# Redesigning a nanobody against an HTH GntR-type domain-containing protein

Target sequence: MYIEIDETSRVPVYLQLANQMIHHIAEGNVVPYDQLPSGRAFAKSLQINMHTVNKAYHYLEEKQLILVQPKSGAIIHPDALKAATKVEREDLISRLKPIIDEAKCKQLDVADLLKLIEKGEG

Starting nanobody, numbered sequentially like the target: QVQLVETGGGLVQAGGSLRLSCAASGRTISDLNLAWFRQAPGTEREFVALISADGFIVYADSVKGRFVISRDNDKNMAYLQMNSLKSEDTAIYYCGAVDSEGGLVVSRILRGGYWGQGTQVTVSS

A model of the two together, with the target as the first chain:
Amino acid sequence: MYIEIDETSRVPVYLQLANQMIHHIAEGNVVPYDQLPSGRAFAKSLQINMHTVNKAYHYLEEKQLILVQPKSGAIIHPDALKAATKVEREDLISRLKPIIDEAKCKQLDVADLLKLIEKGEG
Amino acid sequence: QVQLVETGGGLVQAGGSLRLSCAASGRTISDLNLAWFRQAPGTEREFVALISADGFIVYADSVKGRFVISRDNDKNMAYLQMNSLKSEDTAIYYCGAVDSEGGLVVSRILRGGYWGQGTQVTVSS
């Protein structure tokens, strides 16, 4: 699983890691029940501190995208690719609305932005 | 190069038990992560259980508490003990394997693992 960290970015490192892991799940590069590296092993591989990896794993666990098992680390959650619940859908919409409104303020065509994102431009 | 052959399938009444075996040749299974998958007609292949080379075990939610995966490295065999069988367990069961290096066992088997030919399990009511 390929991860790139930019320590000069305004985006916190734990969120950069979490967002790239979400991308890999969304693209099918990892699937439900896949075992993730331990927080220590992943921190060593990425040359970041273990607290940052643990924070990213906690973020993903709260979204039910991973499941942390006692003494055996984390797996991709069995339900990670199931249809969104009403609550999950509403949460995603509420988080998108401010971004869409800002795009409108800047006179960006939201439909064109979505097409660019789907083509992998970003 | 690994060849996998599944045996032990058959017809069984609901509530019954079966034990599937996966015989490996060409390599020792001590270097392999092993998993069972199943496929019912008109569905995609579904993960059932895995056992890694270092003994990490995962079960699909639908079989947890009823199925037991195991391996016998001396006999070069993997097993799936299936108890309390239900009609929805009816499927072709496949043994899959991938090198022990790294995680992501399920996705790696699906992308390019070693596979057996499958064995039919039919659960009648």

All the structures and binding outcomes here were computed, and none was measured.

## 1. L104G

For L104G, predicted binding held about steady. In the binder's CDR3, Leu104 had rested against target Val30 and Asp34 and made a backbone hydrogen bond with Gln35. Glycine only grazed Asp34 and Gln35, so leucine's contacts appeared dispensable. The starting design remained the current lead.

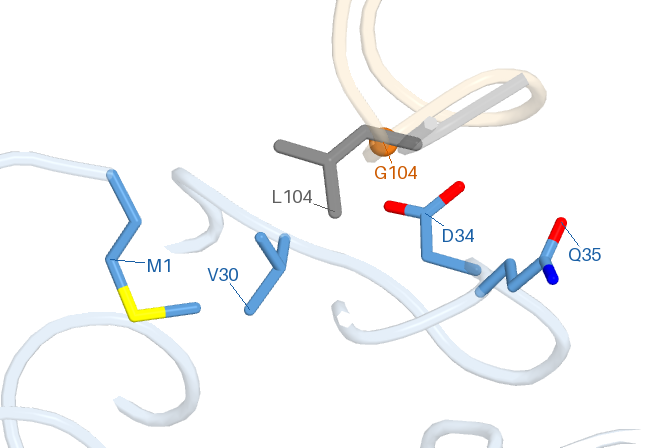
L104G beside target Val30, Asp34 and Gln35, with the old side chain gray, the new one orange and the target's residues blue. Only one of the repeated predictions is pictured each time, with dashes for its possible hydrogen bonds; only those that persist from model to model count as bonds in the text.

## 2. S107Y

For predicted binding, S107Y was very harmful. Ser107, also in CDR3, had hydrogen-bonded to target Asp34 through both backbone and side chain. With tyrosine, the binder could not be placed reliably, perhaps because a large ring cannot fit where a small hydroxyl meets the carboxylate. Serine stayed.

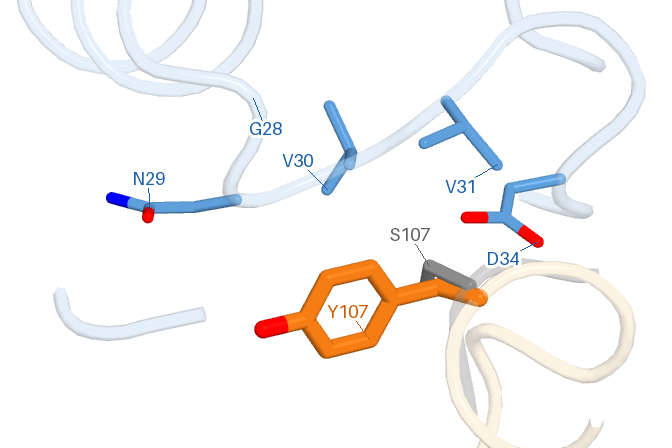
S107Y with target Val30, Val31 and Asp34.

## 3. V106Y and L110F

V106Y with L110F seemed, in the prediction, to hurt binding badly. In CDR3, Val106 had sat against target Val31 and Tyr33, its backbone bonded to Asp34, while Leu110 just brushed Val31. No dependable complex emerged. Two aromatic rings may have crowded this patch, though either could have been responsible, and neither was kept.

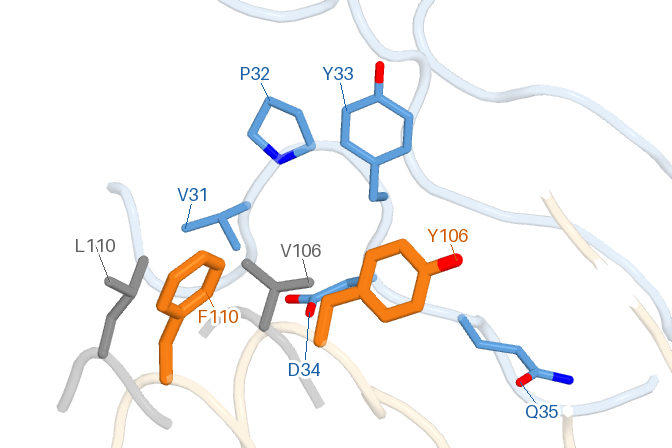
V106Y and L110F near target Val31, Tyr33 and Asp34.

## 4. L104N and R111K

Predicted binding after L104N and R111K was far weaker, and the binder's position became uncertain. Asparagine put a polar group where leucine had met target Val30. Lysine kept the charge of CDR3's Arg111, but may have lacked the geometry for its hydrogen bond to the target's Asn29 backbone. We could not separate the effects, and both replacements were dropped.

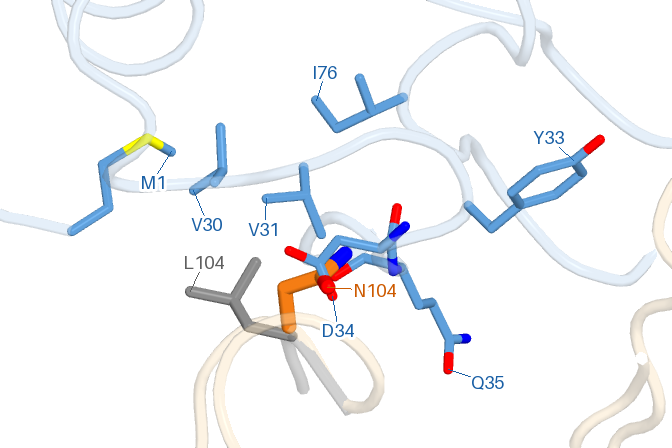
L104N, laid onto the earlier design's pose, near target Val30, Asp34 and Gln35.

## 5. N33D and V105T

With N33D and V105T installed, the nanobody was predicted to be a far superior binder. Val105 had offered a backbone hydrogen bond to target Asp34. Threonine, similar in shape but bearing a hydroxyl, kept it and added backbone and side-chain bonds to Gln35. The binder's new Asp33, in CDR1, lightly touched Gln35, where asparagine had made no steady contact, and its Val58 gained contact with target Ile75.

The new hydrogen bonds were a plausible explanation, although the replacements came together. This variant became the current lead.

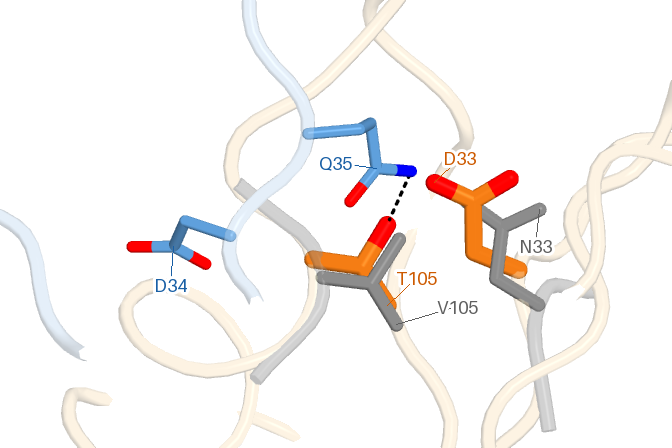
V105T and N33D beside target Asp34 and Gln35.

## 6. V106I and R111P

Versus the current lead, V106I with R111P was predicted to bind far worse, with no trustworthy placement. Isoleucine added bulk where valine met target Val31 and Tyr33. Proline removed the arginine side chain that had reached target Asn29, and may have distorted CDR3. Either could have mattered, and both were discarded.

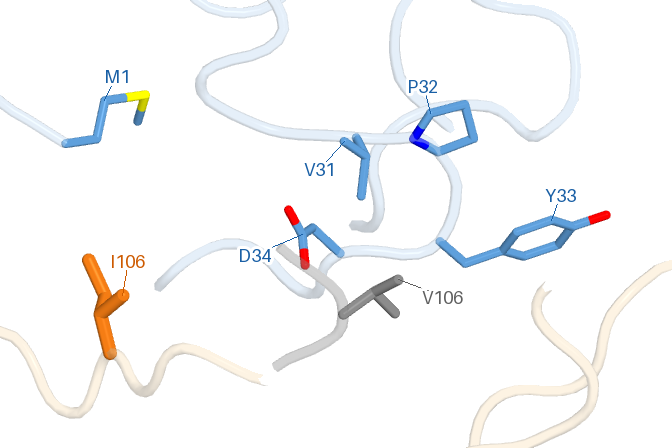
V106I, laid onto the earlier design's pose, near target Val31, Tyr33 and Asp34.

## 7. L50M and T105I

For L50M with T105I, predicted binding was much lower. In CDR2, Leu50 had skimmed target Tyr33 and Gln35, and methionine skimmed only Gln35. Ile105 kept the backbone bond to Asp34 but lost both of threonine's bonds to Gln35. Putting a hydrocarbon against that polar amide was the likelier cause, and the current lead stood.

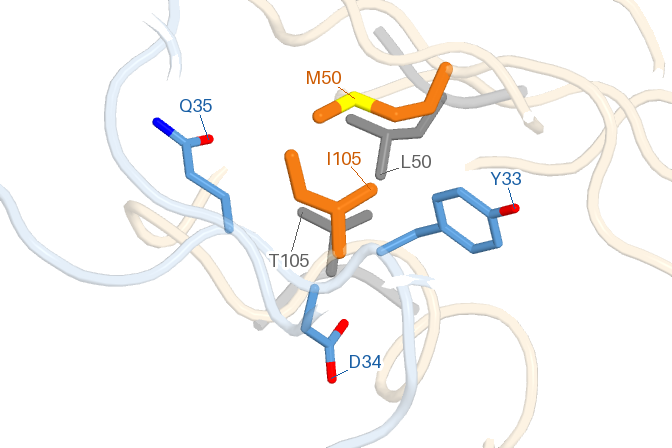
T105I and L50M with target Tyr33, Asp34 and Gln35.

## 8. Y59L and L104V

For predicted binding, Y59L with L104V was strongly harmful. CDR2 position 59 made only glancing contact with target Tyr33, before and after. Val104 kept the backbone bond to Gln35 and the contact with Asp34, but lost Val30. Next door, binder Thr105 lost its bonds to Gln35, so the branched valine may have shifted the loop. Neither replacement was kept.

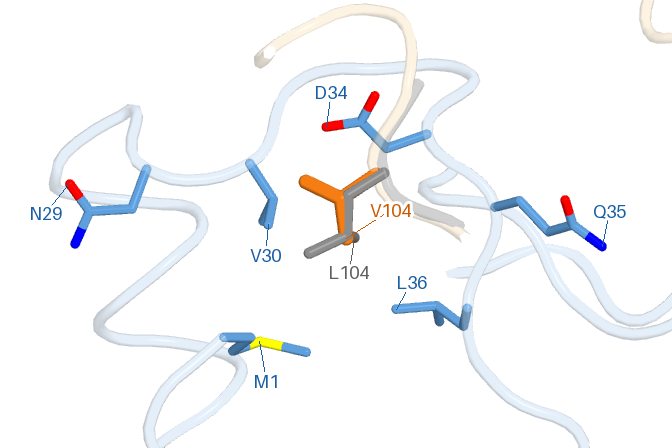
L104V near target Val30, Asp34 and Gln35.

## 9. F56E and S107R

F56E with S107R appeared to hurt modelled binding severely, leaving no credible complex. Glutamate put a charge where CDR2's Phe56 had leaned on target Gln35 and Ser72. Arginine might seem a natural partner for target Asp34, but it was probably too long for serine's place between that residue and Val31. The blame could not be divided, and the current lead stayed.

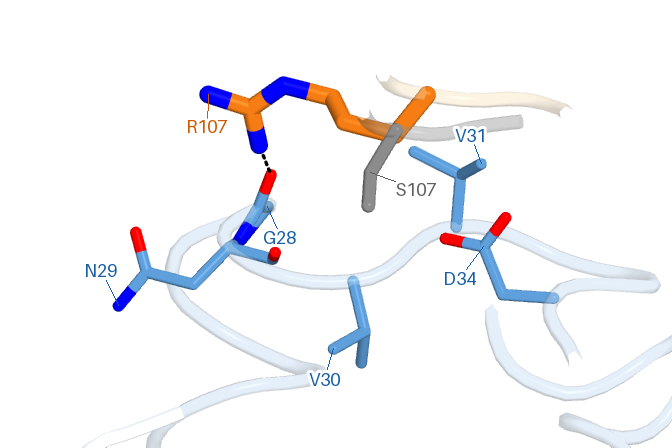
S107R with target Val30, Val31 and Asp34.

## 10. S52Q and G103N

Predicted binding after S52Q and G103N was weaker. In CDR2, Gln52 turned serine's faint contact with target Gln35 into a hydrogen bond. In CDR3, Asn103 brushed Leu36 as well as the Gln35 that glycine had grazed. But binder Thr105 lost its bonds to Gln35, and binder Val58 left target Ile75. The new bond apparently came at the expense of better ones, and the variant was set aside.

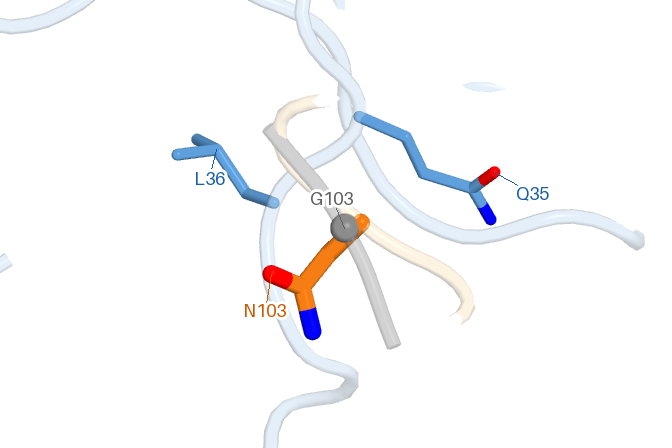
G103N beside target Gln35 and Leu36.

## 11. D33N and V58A

With D33N and V58A installed, the nanobody was expected to be a far inferior binder. Reverting to asparagine removed a light touch on target Gln35. In CDR2, Val58 had bridged target Tyr33 and Ile75, and alanine reached neither. The binder's framework residues Ala60 and Asp61 lost their packing against target Tyr33 and Pro78, respectively, and Thr105 lost its backbone bond to Gln35. Valine may have braced this whole region, though the reversion could have contributed. Both replacements were dropped.

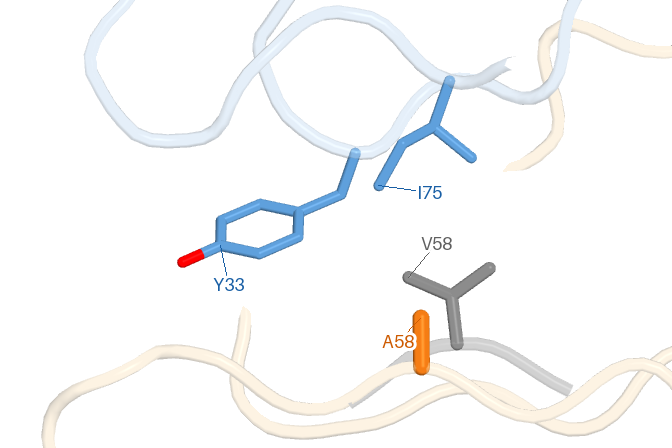
V58A with target Tyr33 and Ile75.

## 12. F56I

Versus the current lead, F56I was predicted to bind better. Phenylalanine had contacted target Gln35 and Ser72, while isoleucine kept only Ser72. Fewer contacts did not explain a gain, though a smaller hydrophobic side chain may have left Gln35 more room for its polar partners. This variant became the current lead.

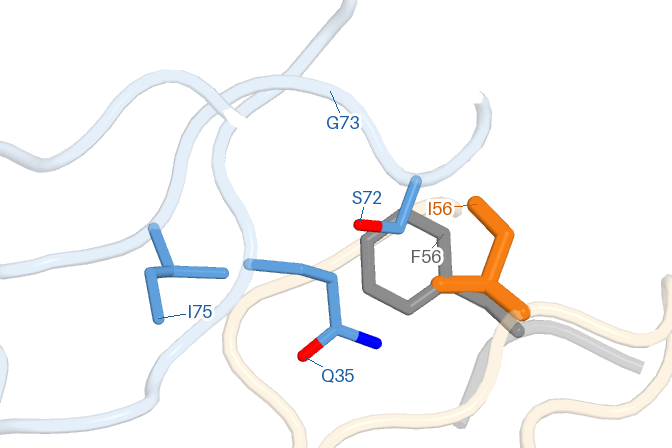
F56I near target Gln35, Ser72 and Ile75.

## 13. G102F and R111Y

For G102F with R111Y, predicted binding was about steady. In CDR3, Phe102 only grazed target Pro37, as glycine had. Tyr111 exchanged arginine's hydrogen bond to the target's Asn29 backbone for one to Gly28. A positive charge therefore seemed unnecessary at this position, at least in this pairing. The current lead was unchanged.

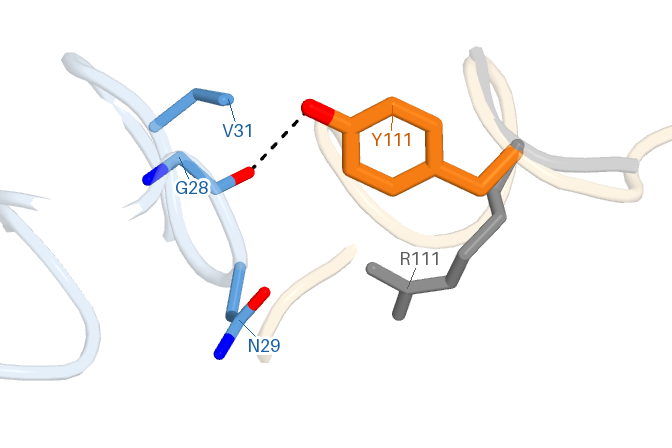
R111Y beside target Gly28, Asn29 and Val31.

## 14. I56F and T105I

For predicted binding, I56F with T105I was very harmful. Phenylalanine regained contact with target Gln35, undoing the earlier favorable replacement, and Ile105 again gave up both hydrogen bonds to that residue. Both variants carrying T105I had now fallen steeply, which strengthened the case for threonine's hydroxyl. The current lead stood.

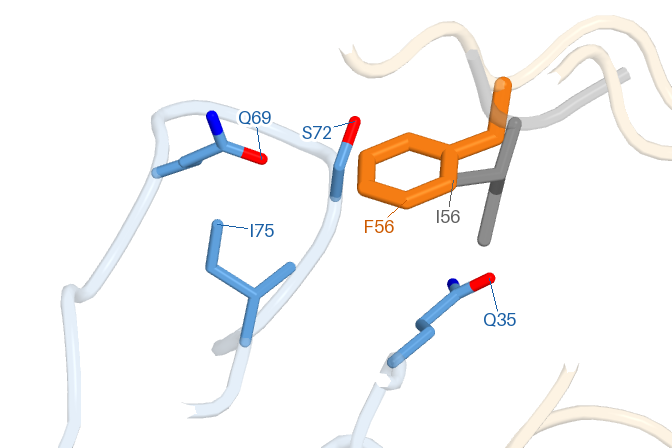
I56F with target Gln35, Ser72 and Ile75.

## 15. G103W

G103W seemed not to matter for predicted binding. Glycine had scarcely met target Gln35, whereas tryptophan lay against Gln35, Leu36 and Pro37. There was evidently room for a large ring, but the added contact brought no clear benefit, and the replacement was not adopted.

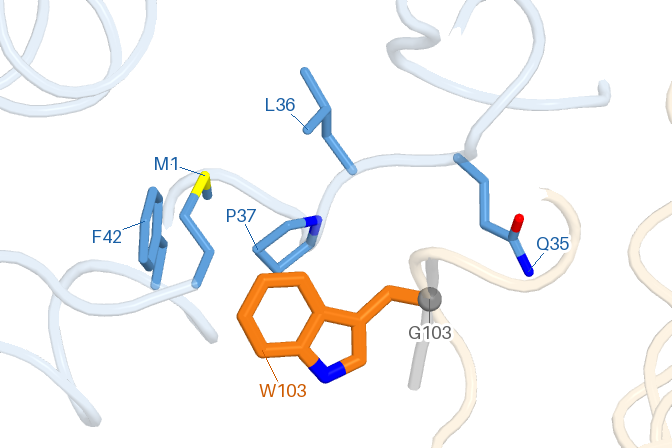
G103W near target Gln35, Leu36 and Pro37.

## 16. G103W and L104G

Predicted binding after G103W and L104G together was stronger. Gly104 gave up leucine's contacts with target Val30 and Asp34 but kept the backbone bond to Gln35. Trp103 now lay against target Met1, Val30, Leu36 and Pro37, and no longer against Gln35.

Each replacement had been neutral alone, although L104G was tried on the starting design. Removing leucine probably let the ring settle onto this hydrophobic patch. The pair was carried into the current lead.

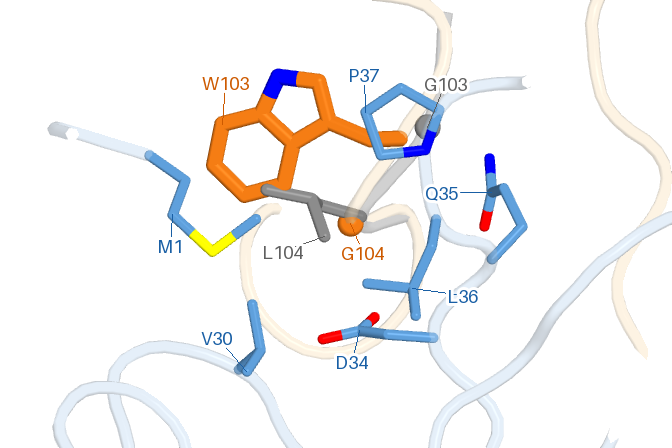
L104G and G103W with target Met1, Val30, Gln35, Leu36 and Pro37.

## 17. S107P

With S107P installed, the nanobody was predicted to be a far inferior binder, and it could not be positioned with confidence. Serine had touched target Val31 and bonded to Asp34 through backbone and side chain. Proline has neither a backbone NH nor a hydroxyl, so it probably removed both bonds. Serine was retained.

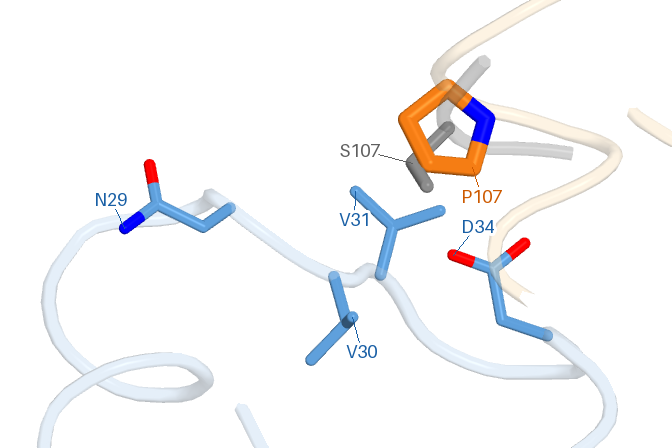
S107P beside target Val30, Val31 and Asp34.

## What the target wants from a binder

The best design was variant 16, carrying N33D, F56I, G103W, L104G and V105T. Its modelled interface was confident, and it was predicted to bind far better than the start.

Final sequence: QVQLVETGGGLVQAGGSLRLSCAASGRTISDLDLAWFRQAPGTEREFVALISADGIIVYADSVKGRFVISRDNDKNMAYLQMNSLKSEDTAIYYCGAVDSEGWGTVSRILRGGYWGQGTQVTVSS

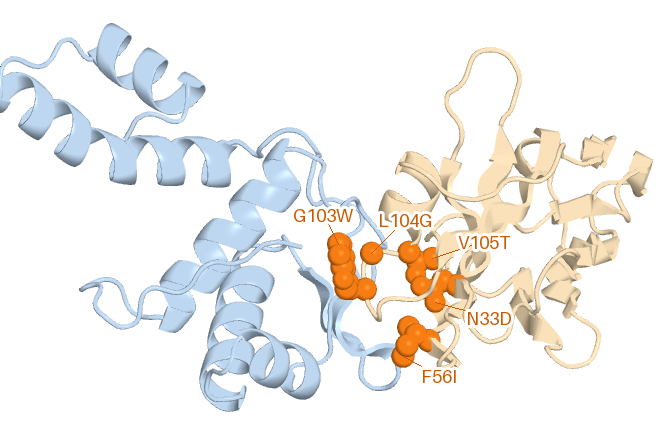
The final complex, with the target pale blue, the binder pale orange and the side chains that differ from the start as orange spheres.

The predictions favored a CDR3 that hydrogen-bonded along target Asp34 and Gln35 through binder positions 104 to 107. They favored small hydroxyl side chains there, Thr105 for Gln35 and Ser107 for Asp34, with a compact Val106 against target Val31 and Tyr33. Binder Trp103 suited the hydrophobic patch of Met1, Val30, Leu36 and Pro37 when paired with Gly104. At binder position 111, arginine or tyrosine could reach the target's backbone.

Outside CDR3, they favored medium-sized hydrophobic residues, with binder Ile56 against target Ser72 and Val58 across Tyr33 and Ile75. The framework's Phe47, Ala60 and Asp61 also surrounded target Tyr33. The binder's Asp33 came along with Thr105, and its own value remained unresolved.

The predictions argued against bulk or proline at binder position 107. With less certainty, because those replacements came in pairs, they also disfavored enlarging Val106, shrinking Val58, removing the hydroxyl at 105, or making nearby changes that pulled Thr105 away from target Gln35.